The starting design is an antibody Fv that sits against the antibiotic biosynthesis monooxygenase of Leifsonia sp. LS1, meeting it through the first two loops of VL. All structures and outcomes here are computed from predicted complexes and their interfaces, not measured.

Target: MTMSTTLIATFTARAGEGATVARLIATYADVVRSEPGNERFEPFTDAEDDHRFVVVESYRDDDAFAAHLEARANADFNTELLHHIVEPASVLQFLHPAGA

Starting design: VH: EVQLQESGPSLVKPSQTLSLTCSVTGDSITNHENSWIRKFPGNKLEYMGYIDEDGDTYYHPSLKSRISITRDTSKNQYYLQLNSVTTEDTATYYCASLKQGVWGAGTTVTVSS VL: DIVLTQSPATLSVTPGDSVSLSCRASQSVQVYLHWYQQKSHESPRLLIKYAFFRISGIPSRFSGSGSGTDFTLSINSVETEDFGMYFCQQSLLDPQTFGGGTKLEIK

Co-folded model of the target and the binder:
């Protein structure tokens, strides 16, 4: 039995760039969801700040997540994203099931 | 199994061009991003650049005016050319496919009169 | 360029000791931080990719942790074959960069 790799990614669009970041992540989400090992890739914005993004992600196992990190589409997305966000890079927080 | 092997001169004079070859076996070079890295005396590693699956290149900004990375897909080889070398270019040069974690054995090049 | 600072520069230990090697990045590299071992007269050997994924064939006594700017390579119960240089490398932003290394040596 393999353990899913679950994380959230957070980042904040630069002032006036919320729509640009939303388009980038929406297009990228379709690509990630087509990966064999992806289980979940759901972008959200903070309910009170449409420049603050939270992406909920899950992958079948650690190997599936490593494959996601190695994909050309991931490198291309990150290269473009970093031009439009306040942080030097998106912030990742890895999660475990609370009642597992 | 993918294997990489560097070849070229061990001694180059200042102002000359350093030319190295990486011979790759076990897979096509068009399936990987192929890099050159060097290790200076004192164990400092410098990522010099790459040639990717599509043949596009990236060069470290400090080397951009004098570096060239090329390939020959029919020979499954890629190449480093570093122009106008100085003694500061003395290092062990590695070819590597970093995403696969595969490195050549390295070749030591001394730049000296 | 993202600067990776490794500490300590040298770590002297007896076989059987457990150790931690630090790599700190000048800005976030997320999980795009990799660990290599290099023994004398050998090419670097990839141990850990993406902060914590151990490469196939690497002994389980090696583990990695961290994300963002603060990363650790841990070796539980050091064996004599583990002595040598350890480097971290980031691959988030070009130019990719390496740390200055930690030398693990016998006490």
């Amino acid at each position: 039995m393999t353990m899913s790799t679950t994380l959230i990614a957070t980042f904040t669009a630069r002032a006036g760039e919320g729509a640009t970041v939303a388009r980038l992540i929406a297009t990228y989400a379709d690509v990630v969801r087509s990966e064999p090992g992806n289980e979940r890739f759901e972008p959200f914005t903070d309910a009170e700040d449409d420049h603050r993004f939270v992406v909920v992600e899950s992958y079948r196992d650690d190997d599936a997540f490593a494959a996601h990190l190695e994909a050309r589409a991931n490198a291309d997305f990150n290269t473009e994203l970093l031009h439009h966000i306040v942080e030097p890079a998106s912030v990742l927080q890895f999660l475990h099931p609370a009642g597992a | 199994e993918v294997q990489l092997q560097e070849s070229g001169p061990s001694l180059v004079k200042p102002s000359q061009t350093l030319s190295l070859t990486c011979s790759v076996t076990g897979d096509s070079i068009t399936n990987h991003e192929n890099s050159w890295i060097r290790k200076f005396p004192g164990n400092k590693l410098e990522y010099m650049g790459y040639i990717d699956e599509d043949g596009d290149t990236y060069y470290h900004p400090s080397l951009k005016s004098r570096i060239s990375i090329t390939r020959d897909t029919s020979k499954n080889q890629y190449y480093l050319q570093l122009n106008s070398v100085t003694t500061e270019d003395t290092a062990t040069y590695y070819c590597a496919s970093l995403k696969q974690g595969v490195w050549g054995a390295g070749t030591t090049v001394t730049v000296s009169s | 360029d993202i600067v990776l600072t490794q500490s300590p520069a040298t770590l002297s230990v007896t076989p059987g000791d457990s150790v931690s090697l630090s790599c700190r990045a000048s800005q976030s590299v997320q999980v795009y931080l990799h660990w290599y071992q290099q023994k004398s007269h050998e090419s670097p050997r990839l141990l850990i990719k993406y902060a914590f994924f151990r490469i196939s064939g690497i002994p389980s006594r090696f583990s990695g942790s961290g994300s963002g700017t603060d990363f650790t390579l841990s070796i539980n119960s050091v064996e004599t074959e583990d002595f040598g240089m350890y480097f971290c490398q980031q691959s988030l932003l070009d130019p990719q960069t390496f740390g200055g290394g930690t030398k693990l040596e016998i006490k």

Numbering is sequential along each chain. Binder residues carry VH or VL, and all others are the target's. In CDR-L1, VL Gln30 rests on Ala89 and hydrogen-bonds to Ser90, VL Val31 nestles against Leu69, Leu92 and Phe94, and VL Tyr32 lies on Leu69 while bonding to Asn74. In CDR-L2, VL Tyr50 covers Leu69 and Glu70, VL Phe52 meets Phe94, and VL Phe53 touches Asp62 and Phe65.

The first design swaps VL Phe53Ile, removing the ring that lies against helical Asp62 and Phe65. On this prediction, the swap would make binding much stronger, and the design becomes the current lead. The isoleucine keeps only Asp62, but VL Val31 and VL Phe52 both gain Phe65. A more compact side chain probably lets these neighbours settle onto the hydrophobic surface.

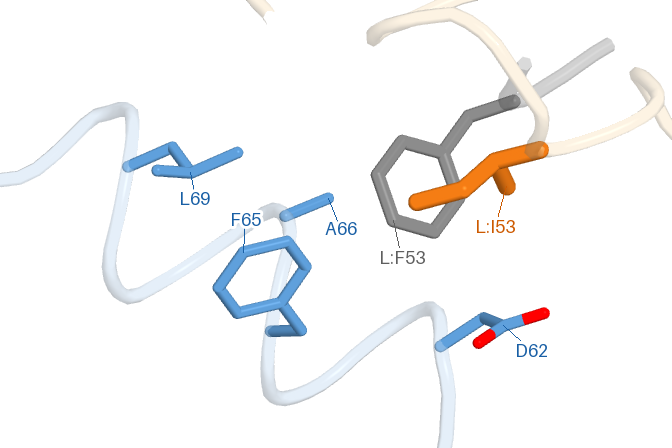
VL Phe53Ile, with the old side chain gray, the new one orange, and target Asp62, Phe65, Ala66 and Leu69 blue. Throughout, dashed lines are the polar contacts of just the one model drawn; a bond that most other predictions lack is treated as absent in the text.

VL Tyr32Trp replaces a tyrosine that leans on Leu69 and hydrogen-bonds to its backbone and to Asn74. If the binder takes on this swap, its engagement will likely be about the same, so the lead is unchanged. Tryptophan still touches Leu69 but makes neither bond. Its broader ring may compensate, or the bonds may contribute little.

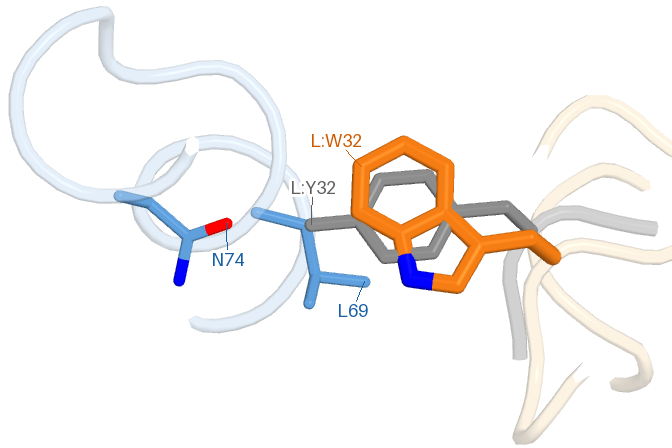
VL Tyr32Trp beside target Leu69 and Asn74.

VL Tyr50Leu changes a residue that spans Ala66, Leu69 and Glu70 and hydrogen-bonds to that glutamate. Versus the current lead, the design is predicted to bind worse. Leucine reaches the same residues without the bond, and VL Val31 loses Leu69. VL Lys49 gains a salt bridge to Glu70, which apparently cannot make up for the ring and its hydroxyl.

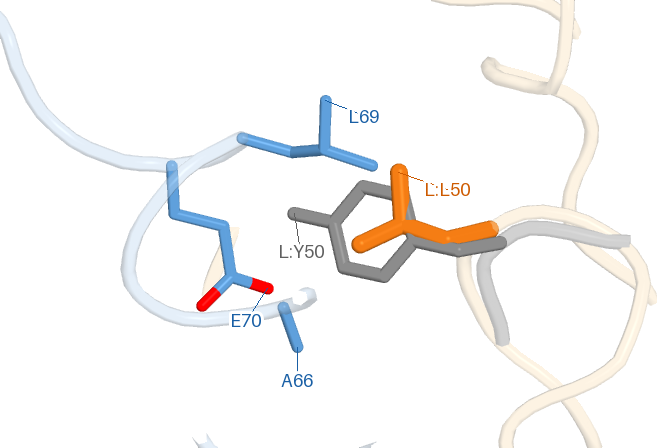
VL Tyr50Leu with target Ala66, Leu69 and Glu70.

The next design pairs VL Tyr32Thr with VL Ile53His, altering the contacts with Leu69 and Asn74 and with Asp62, respectively. Carrying both, the binder forms a modelled interaction far weaker than the current lead's. Threonine finds no lasting contact, while histidine moves to Ala66 and Asp63, bonding to the latter. VL Tyr50 also loses its bond to Glu70. Removing the aromatic cover from Leu69 could be costly, but neither swap is isolated.

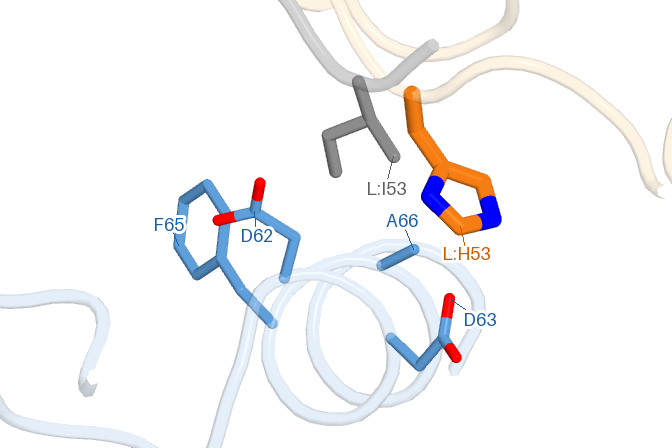
VL Ile53His near target Asp62, Asp63, Phe65 and Ala66.

VL Phe52Asp puts a carboxylate where a ring touches Phe65 and Phe94. On this prediction, binding would be far weaker. No reliable bound arrangement emerges, so new contacts cannot be read. A short, charged group is plausibly expensive to strip of water beside two phenyl rings.

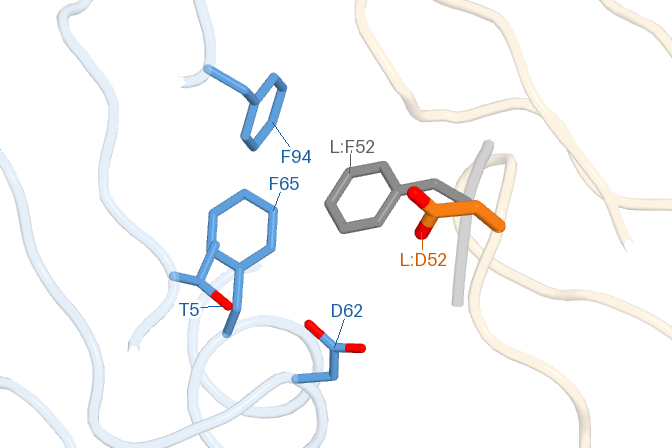
VL Phe52Asp with target Thr5, Asp62, Phe65 and Phe94.

VL Ser28Phe and VL Gln30Ala come together. The serine only grazes Ala89, whereas the glutamine rests on it and bonds to both backbone and side chain of Ser90. With this pair, engagement is expected to be impaired. Phenylalanine lies on Pro88 and Ala89, but alanine holds nothing steadily and VL Val31 loses Phe65. The lost Ser90 bonds may outweigh the added packing, though either swap could be responsible.

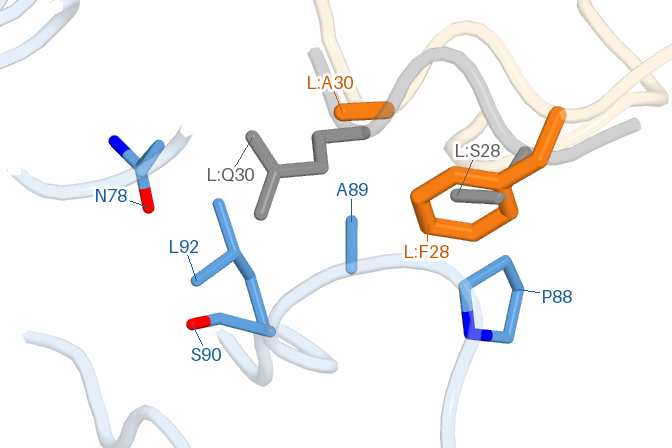
VL Ser28Phe and VL Gln30Ala around target Pro88, Ala89 and Ser90.

VL Ile53Arg places a positive charge at the position touching Asp62. Versus the current lead, predicted binding is far worse. The binder cannot be placed with confidence, leaving no evidence of a salt bridge. Arginine's length may matter more here than its complementary charge.

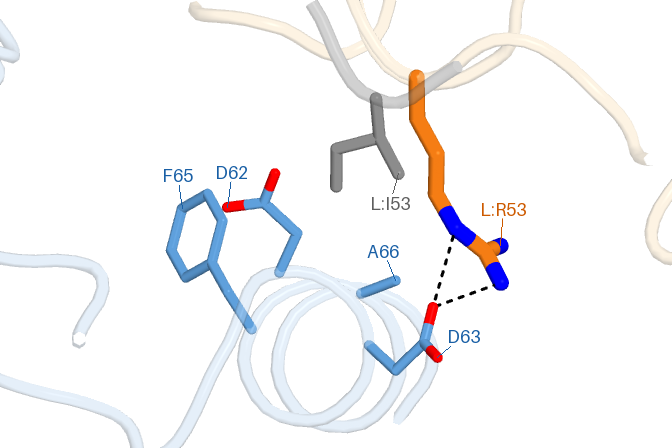
VL Ile53Arg near target Asp62, Asp63, Phe65 and Ala66.

VL Tyr50Val shortens the side chain that covers Ala66, Leu69 and Glu70. Carrying it, the binder forms a computed interaction much weaker than the current lead's, with no dependable pose. Valine lacks the hydroxyl, as leucine does, and has still less reach, which may explain its larger penalty.

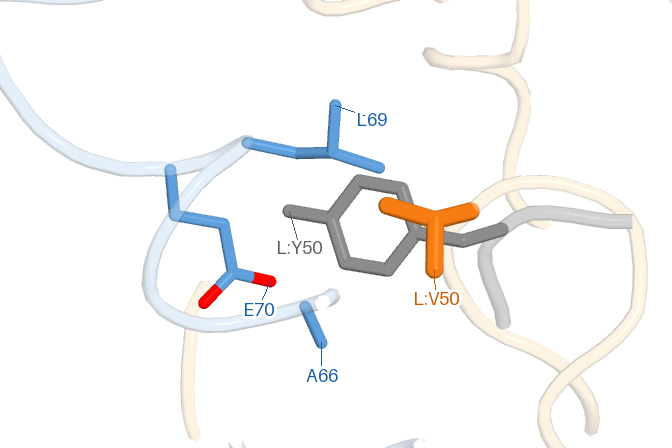
VL Tyr50Val with target Ala66, Leu69 and Glu70.

VL Val31Asn introduces an amide where valine sits among Phe65, Leu69, Leu92 and Phe94. On this prediction, the swap would weaken binding. Asparagine retains only Phe94. These nonpolar side chains offer it no hydrogen-bond partner, which probably makes it a poor fit.

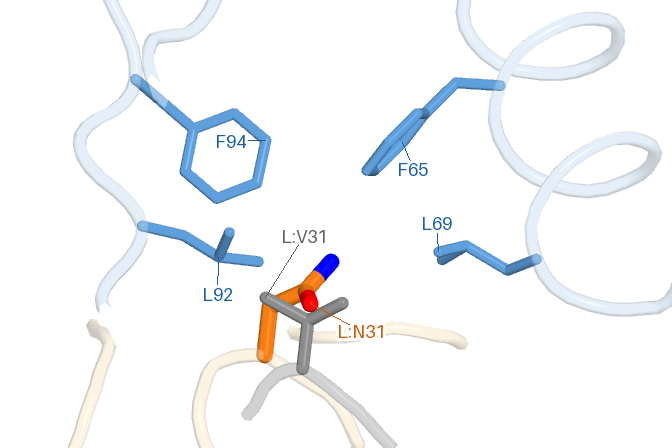
VL Val31Asn among target Phe65, Leu69, Leu92 and Phe94.

Another design combines VH Lys99Gln, at a CDR-H3 position without stable target contact, and VL Tyr50Arg, at the tyrosine bonded to Glu70. If the binder takes on both, its predicted engagement is severely impaired. The pose is too uncertain to interpret. Losing the tyrosine would fit the earlier results there, but the VH swap may share the blame.

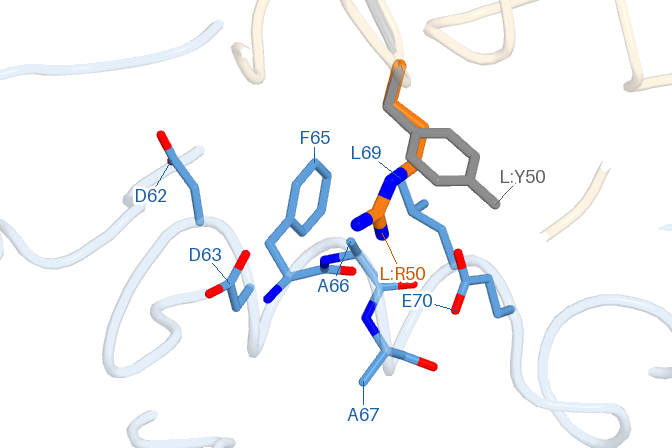
VL Tyr50Arg, laid onto the earlier design's pose, near target Ala66, Leu69 and Glu70.

VL Val31Thr and VL Ile53Leu alter the valine in the hydrophobic cluster and the isoleucine against Asp62. Versus the current lead, the pair is computed to bind far worse. Threonine keeps only Phe94, leucine touches Asp62 and Ala66, and VL Gln30 loses a bond to Ser90. The resemblance to asparagine suggests that polarity at VL 31 hurts even in a valine-like shape, although leucine's part is unknown.

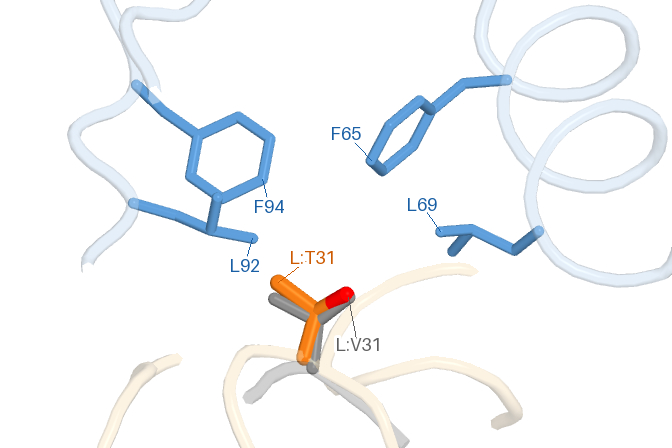
VL Val31Thr among target Phe65, Leu69, Leu92 and Phe94.

VL Gln30Tyr exchanges the amide that rests on Ala89 and bonds to Ser90 for an aromatic ring. Carrying it, the binder forms a predicted interaction far weaker than the current lead's. Tyrosine touches both residues but bonds to neither. This spot seems to need a well-placed polar group more than extra surface.

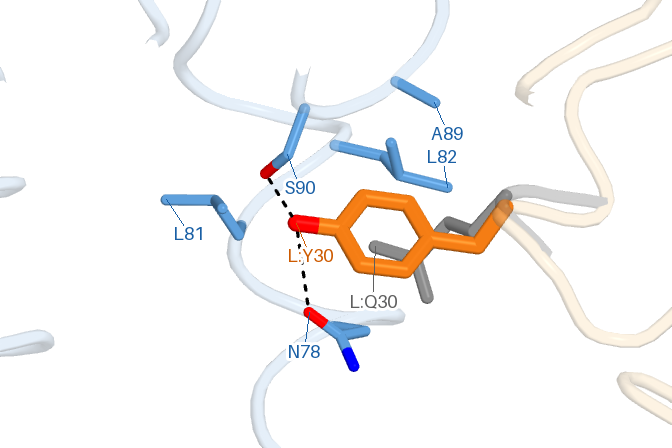
VL Gln30Tyr, with the old binder laid onto the new pose, near target Asn78, Leu82, Ala89 and Ser90.

VL Ile53Tyr returns a ring to the position against Asp62. On this prediction, binding would be much weaker. Tyrosine reaches Asp62, Asp63 and Ala66 and bonds to Asp63, yet VL Val31 loses Phe65, VL Phe52 loses Phe94, and VL Tyr32 loses its backbone bond to Leu69. As with the original phenylalanine, bulk here appears to buy local contact at the neighbours' expense.

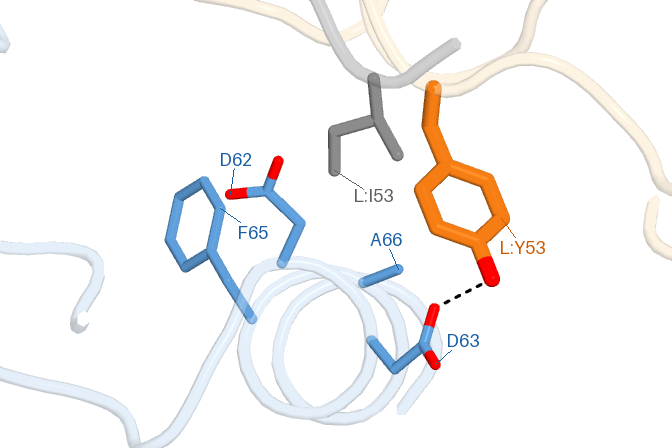
VL Ile53Tyr near target Asp62, Asp63, Phe65 and Ala66.

VL Tyr50Asn and VL Phe52Tyr change the ring over Ala66, Leu69 and Glu70 and the ring against Phe65 and Phe94. With both, engagement is expected to be greatly impaired. No trustworthy pose is available to explain this. Asparagine may be too small to cover the helix, and the added hydroxyl may sit badly among phenyl rings, but the effects cannot be separated.

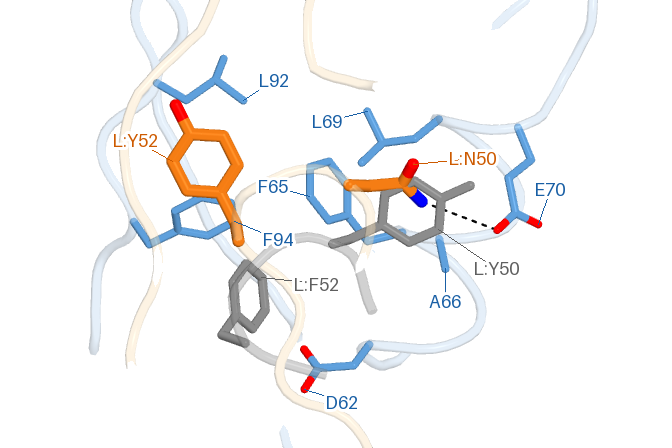
VL Tyr50Asn and VL Phe52Tyr with target Phe65, Ala66, Leu69, Glu70 and Phe94.

VL Ser28Ala and VL Gln30Glu replace the serine skimming Ala89 and the glutamine bonded to Ser90. Versus the current lead, this design is predicted to bind better, and both swaps are carried forward. Alanine only brushes Pro88 and Ala89. Glutamate keeps the Ser90 backbone bond and lies along Ala89, Ser90 and Leu92. VL Lys49 gains a salt bridge to Glu70, while VL Val31 loses Leu69 and VL Tyr32 loses its bond to that residue's backbone. Glutamate's glutamine-like shape plausibly preserves the anchor while fitting more closely, though neither swap is tested alone.

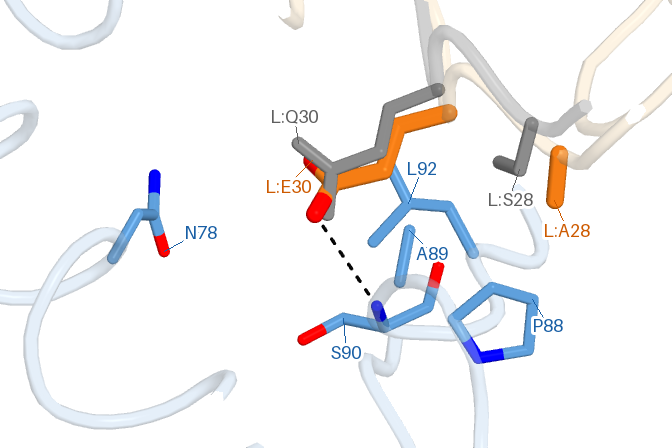
VL Ser28Ala and VL Gln30Glu around target Pro88, Ala89, Ser90 and Leu92.

VL Leu92Phe enlarges a CDR-L3 residue that scarcely reaches Ala89. Carrying it, the binder forms a modelled interaction stronger than the current lead's, and the swap is kept. Phenylalanine settles against Leu82 and Ala89, probably covering nonpolar surface that leucine is too short to use.

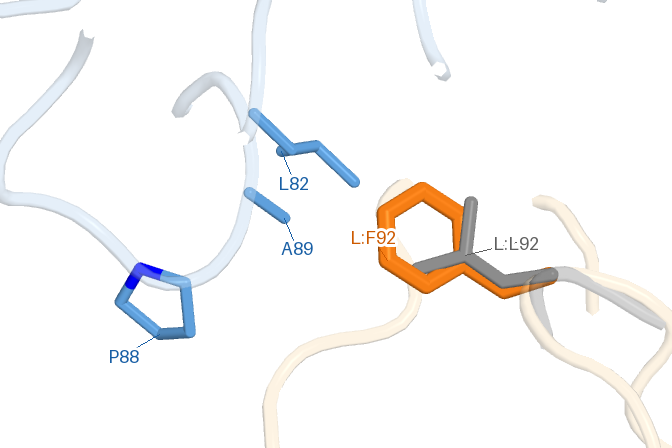
VL Leu92Phe beside target Leu82, Pro88 and Ala89.

This last design is the best overall, combining VL Ser28Ala, VL Gln30Glu, VL Phe53Ile and VL Leu92Phe. It is predicted to bind far better than the start. Its confidently modelled interface is dominated by VL, with VH Asp54 adding a salt bridge to Arg72.

Final design: VH: EVQLQESGPSLVKPSQTLSLTCSVTGDSITNHENSWIRKFPGNKLEYMGYIDEDGDTYYHPSLKSRISITRDTSKNQYYLQLNSVTTEDTATYYCASLKQGVWGAGTTVTVSS VL: DIVLTQSPATLSVTPGDSVSLSCRASQAVEVYLHWYQQKSHESPRLLIKYAFIRISGIPSRFSGSGSGTDFTLSINSVETEDFGMYFCQQSFLDPQTFGGGTKLEIK

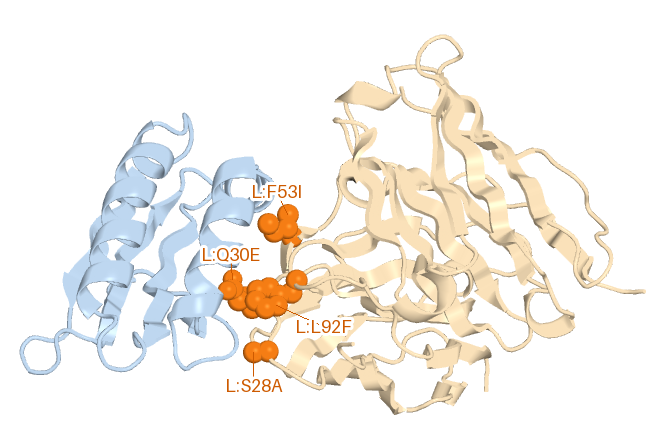
The whole final complex, with the target pale blue, the binder pale orange, and side chains that differ from the start as orange spheres.

For this target, the predictions favor a nonpolar centre, with VL Val31 and VL Phe52 covering the patch formed by target Phe65, Leu92 and Phe94. Beside it they favor compact isoleucine at VL 53, tyrosine at VL 50 to span the helix and bond to Glu70, and an aromatic at VL 32 over Leu69. Toward the target's Ala89 loop, they favor glutamate or glutamine at VL 30 to hold the Ser90 backbone, and phenylalanine at VL 92 to reach Leu82.

They disfavor polar residues at VL 31, aspartate at VL 52, smaller side chains at VL 50, tyrosine at VL 30, and rings or arginine at VL 53. A new polar contact alone is a poor guide: the salt bridge from VL Lys49 to Glu70 appears in weaker and stronger predicted designs alike, so any gain needs weighing against what the neighbouring residues lose.